# Antibody mutations against ribosomal protein bS20

The target is small ribosomal subunit protein bS20 from Chlamydiia.

Target sequence: MATKKDGKKAKRPTADKRMIQNEKRRVQNKNFRSKVKTAIKAFDKAAKETNTESVQSTLSAAHALLDKAAKRGIFKLNKTRRTKSRLALRAAAIKA

Starting Fv, with heavy (HC) and light (LC) chains each numbered sequentially: VH: DVQLQESGPGLVKPSQSLSLTCTVTGYSITSGYDWNWIRQFPGNELEWMGYISSSGSTSYNPSLKSRISITRDTSKNQFFLQLNPVTTEDTATYYCARLMTPTSEDAYWGQGTLVTVSA VL: DIKMTQSPSLMSASPGEKVTMTCSASSSDGFIYWYQQKPRSSPKPWIYLADSLASGVPARFSGSGSGTSYSLTISSMEAEDAATYYCQQDEDEAITFGAGTKLEIK

Folding the sequences together gives this model.
């Protein structure tokens, strides 16, 4: 009873591995987009309530998620820069 | 209580320049956001024309880039559209607007001003 | 170069019917927004970030979608919902509107 081990020359496992990795990345990207939306909504709520401490914490969380999304290729760099800048400007207006 | 209001001539001759003013109240155009010009054709199709940002940078619809200029006067809290030259195909209702962004569900559009391009 | 395709361009629905209209984008990177426009009025914010209702929008409306495919749904049509709905994407260099879906009441 001899079986091929160690993954040598096993073309089907390589193709299956790529399909699994592609689906995992797709789900991860969708989850990150959802996290970005949630973080922006949390910032919006904090800003409407003029809660300065919550504004700063939600701003930092949104910026971190946006930077991660850009690093992972989920968002383009210009989109990330524009969104972060708009959040920062809104936060600054509340502090004043 | 942000309000935008368009003003300018309603009739322009072909080959001439279309000039419109947007007057903004309730928010400084230098404090944030992009300040847009959008037009709506007689068939109700909307076309984004361009914006001027709070920093004064502009972005234009590529289809209009050779004919459009957006400028501002920050002391009057106004921004302007110039489209030159125009043809009868530029007949539309012109809006100025602050659009929804990822950071705001709010949007503000002016009432719109009809510009007819006719000989 | 972003292209937005809305479908259908015109539709009718009776009161109580479920309504779904779609918006397809050529790029998956942008944020999607919806506006409602009634005759002789400026467009109004309706749905932002694809699925979040703007202030004052009735709960019978919902938005969904991801990637390049998005939809606006009315769970039960009412006469006041007759309007034209535009999707909009902001991405990279420009802002793009769809051609609109005109929704009429039967």
């Amino acid at each position: 009873m001899a079986t091929k081990k160690d993954g040598k020359k096993a073309k089907r496992p390589t193709a299956d591995k790529r399909m699994i990795q592609n689906e995992k990345r797709r789900v991860q990207n969708k989850n990150f987009r959802s996290k970005v939306k949630t973080a922006i909504k949390a910032f919006d709520k904090a800003a409407k309530e003029t809660n300065t401490e919550s504004v700063q914490s939600t701003l930092s969380a949104a910026h971190a998620l946006l930077d991660k999304a850009a690093k992972r290729g989920i968002f383009k760099l210009n989109k990330t820069r524009r969104t972060k800048s708009r959040l920062a400007l809104r936060a600054a207006a509340i502090k004043a | 209580d942000v309000q935008l209001q368009e003003s300018g001539p309603g009739l322009v001759k072909p080959s001439q320049s279309l000039s419109l003013t947007c007057t903004v109240t309730g928010y400084s155009i230098t404090s944030g956001y992009d300040w847009n010009w959008i037009r709506q054709f007689p068939g109700n199709e909307l076309e984004w024309m361009g914006y001027i940002s709070s920093s004064g940078s502009t972005s234009y619809n590529p289809s209009l880039k050779s004919r459009i200029s957006i400028t501002r006067d920050t002391s009057k809290n106004q921004f302007f559209l110039q489209l030159n030259p125009v043809t009868t195909e530029d007949t539309a209702t012109y809006y100025c607007a602050r659009l929804m962004t990822p950071t705001s569900e709010d949007a503000y559009w002016g009432q719109g001003t009809l510009v007819t391009v006719s000989a | 170069d972003i292209k937005m395709t809305q479908s259908p361009s015109l539709m009718s629905a009776s009161p109580g019917e479920k309504v779904t209209m779609t918006c397809s984008a050529s790029s998956s990177d942008g944020f999607i927004y919806w506006y409602q426009q009634k005759p002789r009025s400026s467009p109004k914010p309706w749905i932002y970030l694809a699925d979040s209702l703007a202030s004052g929008v009735p709960a019978r409306f919902s938005g969904s979608g991801s990637g390049t495919s998005y939809s606006l749904t009315i769970s039960s049509m009412e006469a006041e919902d007759a309007a034209t709905y535009y999707c909009q994407q902001d991405e990279d260099e420009a802002i793009t509107f769809g051609a609109g879906t005109k929704l009429e009441i039967k």

All structures and binding outcomes here are computational predictions, not measurements.

## LC S28->E, D29->Y and Y48->N

What happens when CDR-L1 and a framework tyrosine change together?

Predicted affinity falls, and no reliable pose emerges. LC S28 and D29 originally make backbone hydrogen bonds with target R33 and K79, which bulkier replacements may disturb. The starting sequence remains the working design.

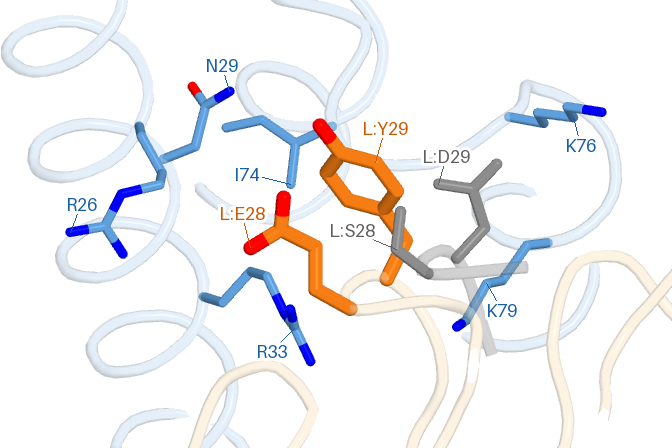
LC D29->Y and S28->E are shown with target R33, K76 and K79, with old side chains gray, new ones orange and target residues blue. Dashes in these pictures mark polar contacts in a single prediction; a bond that most other predictions lack is treated as absent in the text.

## LC D51->Y and S52->T

How does CDR-L2 take two larger side chains?

The mutant ranks worse and is dropped. LC D51 forms a salt bridge with target K41, and LC S52 hydrogen-bonds to it. Tyrosine cannot supply that charge, a possible cause, though the new pose is too uncertain to tell.

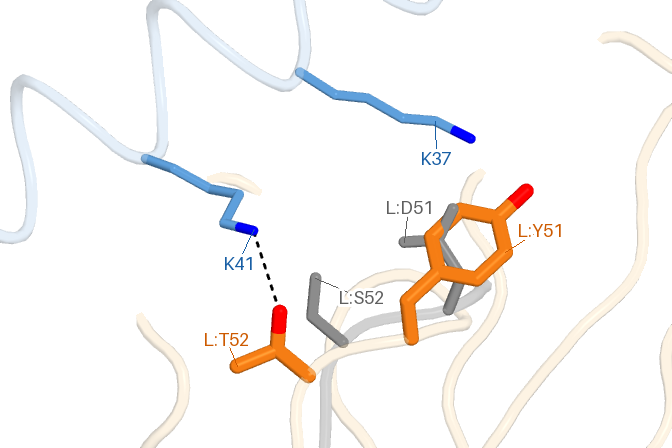
LC D51->Y and S52->T are shown with target K37 and K41.

## LC D29->N and Y48->F

What do two conservative mutations do?

The modelled interface deteriorates, leaving no dependable pose. Asparagine removes a charge near target K79, and phenylalanine removes a hydroxyl from a residue grazing target K41 and D44. Their effects cannot be separated, and neither is kept.

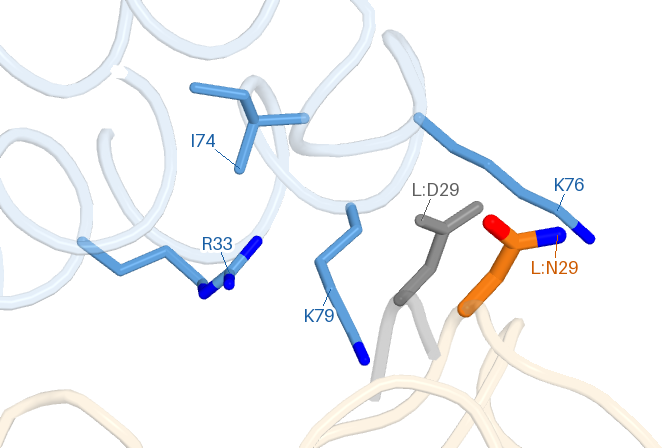
LC D29->N is shown with target R33, K76 and K79.

## HC M100->Q and LC E91->D

What comes of changing both CDR3 loops?

Predicted affinity is essentially unchanged. Neither methionine nor glutamine at HC 100 consistently reaches the target, and LC D91 only brushes target K79 and R82. Although LC D51 gains a salt bridge to target K37, the working design stays.

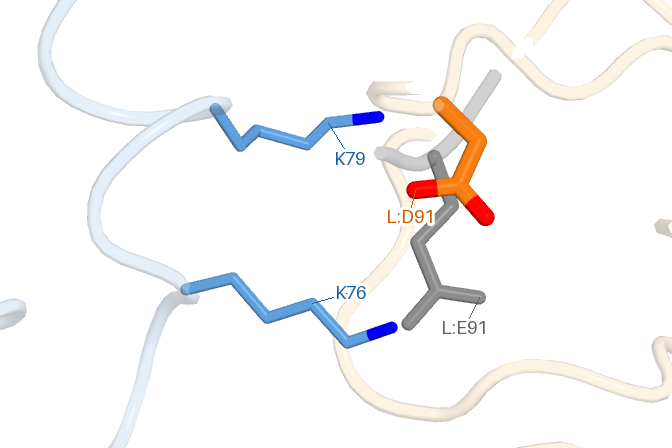
LC E91->D is shown with target K76 and K79.

## HC Y51->H and LC D29->V

How do histidine in CDR-H2 and valine in CDR-L1 fare?

The modelled interface improves, making this the working design. LC V29 gives up the backbone hydrogen bond with target K79, and HC 51 moves its glancing contact from target R82 to R86.

The pose shifts: HC Y33 now rests against and hydrogen-bonds to target R90, and LC D51 pairs with target K37, while HC D34 loses its salt bridge to target R82. The gain may come from this repositioning.

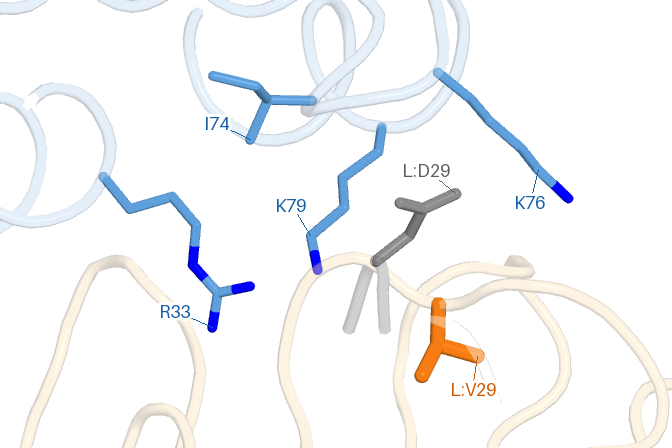
LC D29->V is shown with target R33, K76 and K79.

## LC D92->K and E93->Y

What if two CDR-L3 acids become lysine and tyrosine?

Predicted affinity falls sharply, and the mutant is discarded. Both acids lie near target R82, and LC D92 also skims target K76. No trustworthy pose remains, but adding positive charge beside these basic residues plausibly causes repulsion.

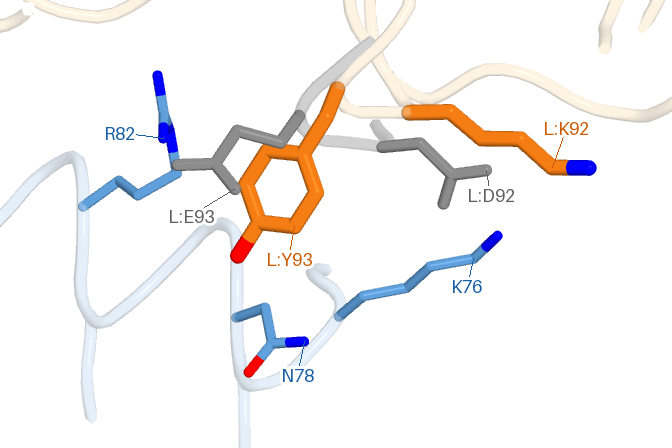
LC D92->K and E93->Y are shown with target K76, N78 and R82.

## HC Y27->W, LC S28->P and LC F31->L

What follows from altering both CDR1 loops?

This mutant ranks far worse, cannot be placed reliably and is rejected. HC Y27 and LC S28 make only marginal contacts, whereas LC F31 lies against target R33 and F75. Leucine may fill that surface poorly, or proline may distort the loop.

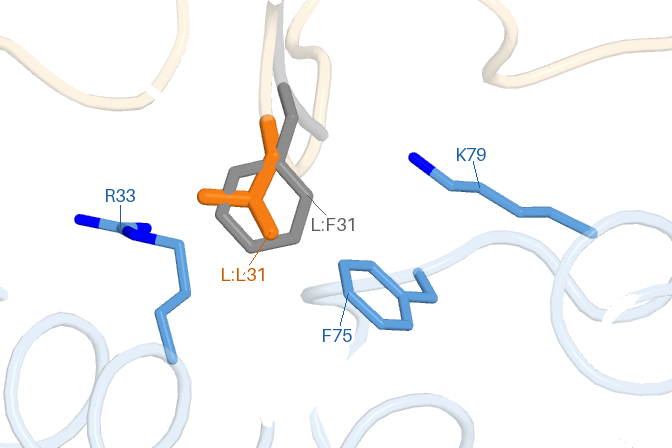
LC F31->L is shown with target R33, F75 and K79.

## HC P102->Q and LC D51->Q

What does glutamine do in CDR-H3 and CDR-L2?

The pair is predicted to stabilize the complex and joins the working design. HC P102 only grazes target I40 and K79; glutamine nestles against both and hydrogen-bonds to target K79 and T83. Its reach and polar tip probably outweigh the salt bridge that LC 51 loses with target K37.

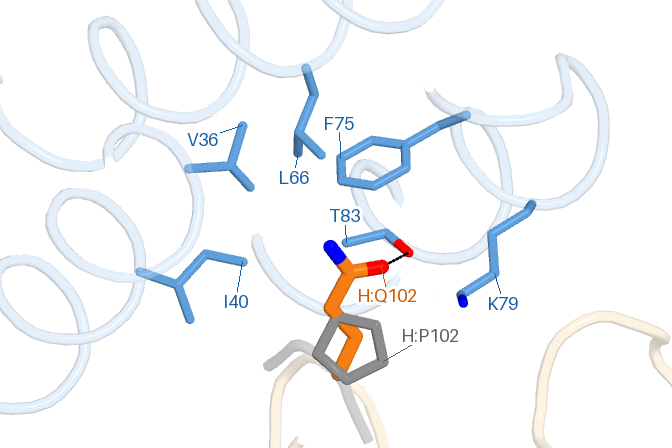
HC P102->Q is shown with target I40, K79 and T83.

## HC S54->Y and LC D90->E

How do a CDR-H2 tyrosine and a longer CDR-L3 acid perform?

The modelled interface deteriorates greatly, so both are dropped. Locally, they add contacts: HC Y54 meets target S85 and L89, and LC E90 extends its salt bridging from target K79 to R82 and R86. However, the pose shifts and HC Y33 and T103 lose their bonds with target R90, which may cost more.

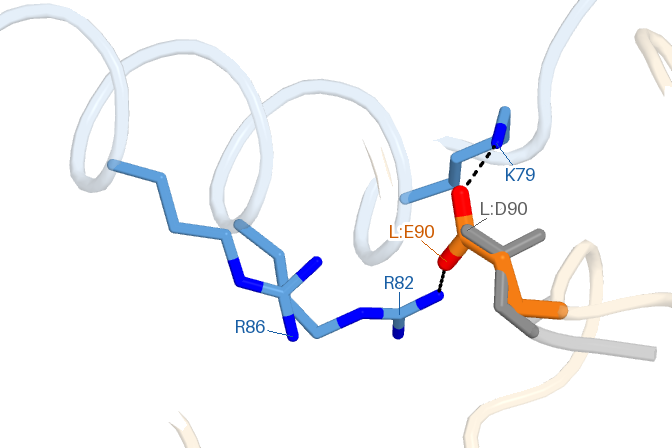
LC D90->E is shown with target K79, R82 and R86.

## LC G30->P and D90->E

What if that glutamate accompanies a CDR-L1 proline?

The mutant ranks far worse and is set aside without a credible pose. Proline may constrain the backbone beside target R33. Both mutants carrying LC E90 fare badly, hinting that aspartate's length suits target K79 and R82, though neither isolates it.

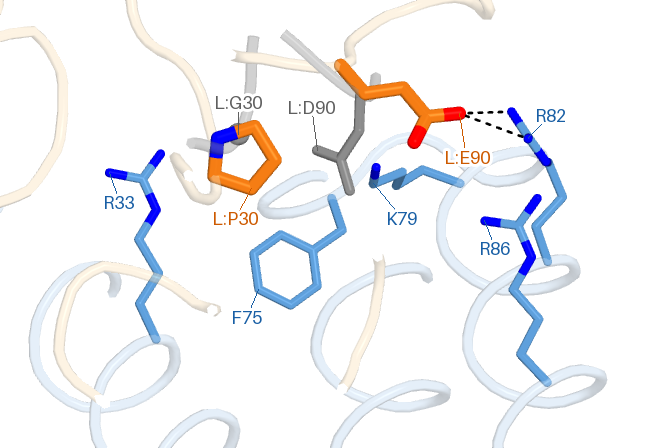
LC D90->E and G30->P are shown with target R33, K79, R82 and R86.

## HC T101->D, LC E91->D and LC D92->E

What results from adding one acid and resizing two others?

Predicted affinity rises substantially, and this becomes the working design. HC D101 keeps threonine's packing against target R86 and adds a salt bridge. LC 91 switches its salt bridge from target K79 to K76, LC E92 gains a backbone hydrogen bond with target R82, and LC D90 now also pairs with target R86. Better charge matching is the likely reason, with no single mutation isolated.

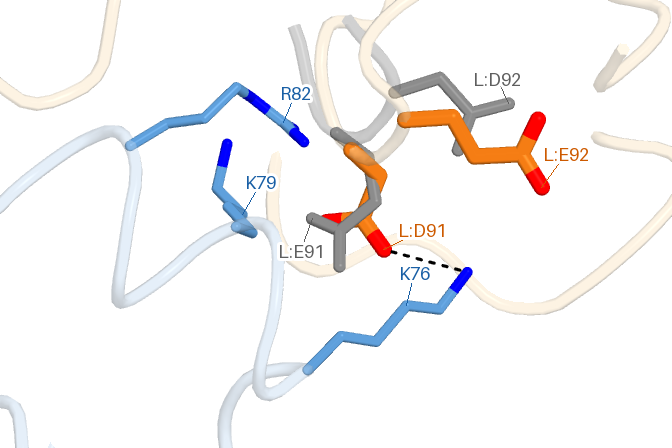
LC E91->D and D92->E are shown with target K76, K79 and R82.

## HC S31->R and LC E92->G

What do a CDR-H1 arginine and a CDR-L3 glycine bring?

They are predicted to destabilize the complex severely and are not retained. The pose is unresolved, but arginine may crowd or repel target R90, while glycine removes an acid near target R82 and may loosen the loop.

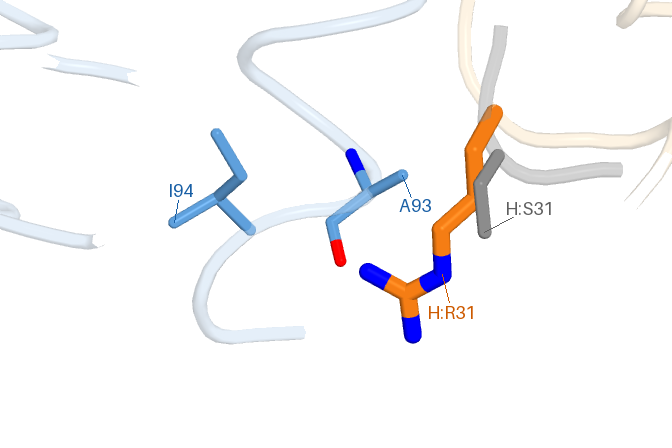
HC S31->R is overlaid on the earlier design's pose, with target A93 and I94.

## HC G32->N and LC D91->Q

How do amides behave in CDR-H1 and CDR-L3?

Predicted affinity falls steeply, leaving the working design as it is. HC N32 gains contacts with target R86 and L89, but neighbouring HC Y33 loses its hydrogen bond to target R90. LC Q91 still touches target K76, yet lacks the salt bridge and the backbone bond with target R82. These losses probably dominate.

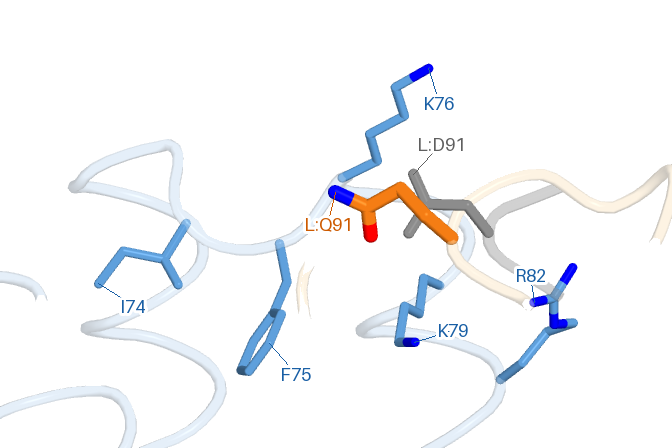
LC D91->Q is shown with target K76, K79 and R82.

## HC T103->I and LC L49->R

What about isoleucine in CDR-H3 with arginine in CDR-L2?

The mutant ranks far worse and is abandoned. HC I103 preserves threonine's contacts with target R86, L87 and R90, and LC R49, like leucine, sits against target K37. These contacts do not explain the drop. Repulsion from target K37 may contribute, as may lost packing of HC D101 and Q102 against target R86 and T83.

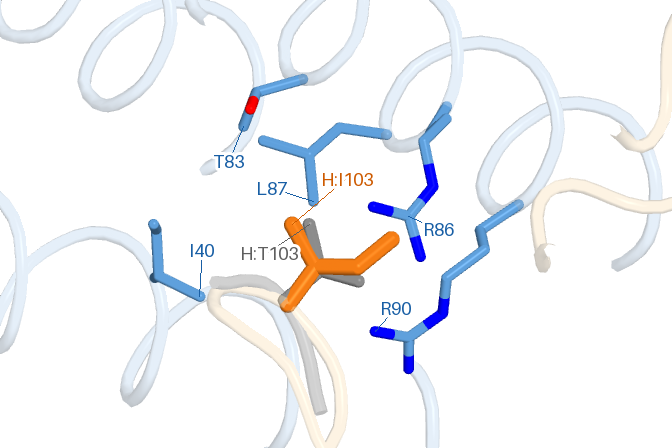
HC T103->I is shown with target T83, R86, L87 and R90.

## HC T103->F and LC F31->I

What happens when CDR-H3 gains a ring and CDR-L1 loses one?

The modelled interface deteriorates badly, with no convincing pose, and neither mutation stays. Phenylalanine may be too bulky beside target R86 and L87, while isoleucine lacks a flat face for target R33 and F75.

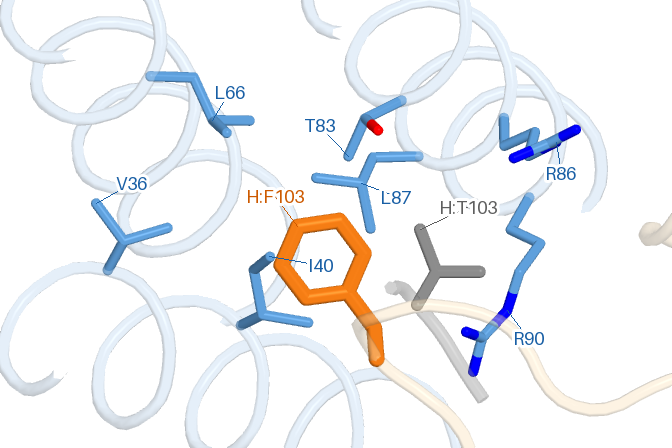
HC T103->F is overlaid on the earlier design's pose, with target R86, L87 and R90.

## HC D101->N, LC S28->N and LC L49->I

How do three modest substitutions add up?

Predicted affinity falls markedly, and they are discarded. HC N101 still lies against target R86 but cannot form the salt bridge. LC N28 loses serine's backbone hydrogen bond with target K76, while LC I49 keeps its contact with target K37. The missing charge is a plausible cause, though not an isolated one.

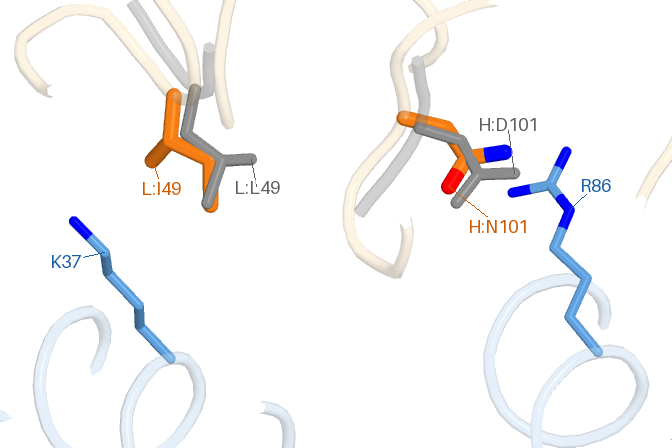
HC D101->N and LC L49->I are shown with target K37 and R86.

## The resulting design

The best design ranks far better than the start and has a confidently predicted interface. It carries HC Y51->H, T101->D and P102->Q, with LC D29->V, D51->Q, E91->D and D92->E.

Final sequence: VH: DVQLQESGPGLVKPSQSLSLTCTVTGYSITSGYDWNWIRQFPGNELEWMGHISSSGSTSYNPSLKSRISITRDTSKNQFFLQLNPVTTEDTATYYCARLMDQTSEDAYWGQGTLVTVSA VL: DIKMTQSPSLMSASPGEKVTMTCSASSSVGFIYWYQQKPRSSPKPWIYLAQSLASGVPARFSGSGSGTSYSLTISSMEAEDAATYYCQQDDEEAITFGAGTKLEIK

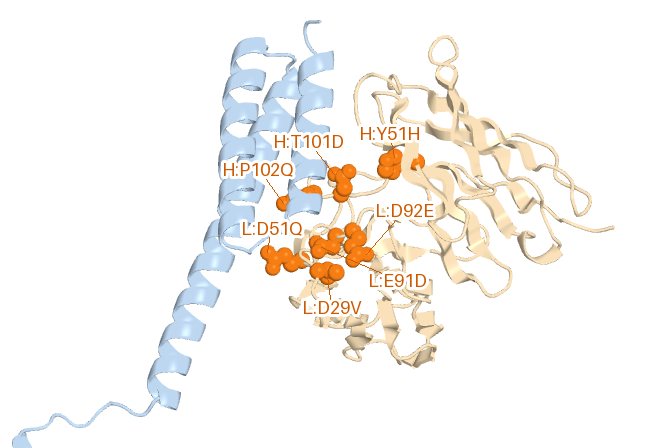
The final complex shows the target in pale blue, the binder in pale orange and the mutated side chains as orange spheres.

## What bS20 wants from a binder

The predictions favor acids facing target K76, K79, R82 and R86: aspartates at HC 34, HC 101, LC 90 and LC 91, and glutamate at LC 92. They also favor glutamine at HC 102 reaching target I40 and T83, and compact threonine at HC 103 beside target L87. Aromatic rings suit HC 33, against target R90, and LC 31, against target R33 and F75.

Because mutations are tested in combination, individual preferences remain inferences. The predictions disfavor added positive charge near this basic surface, neutralizing the acids at HC 101 or LC 91, prolines in CDR-L1, and extra contacts that come at the expense of the hold on target R90.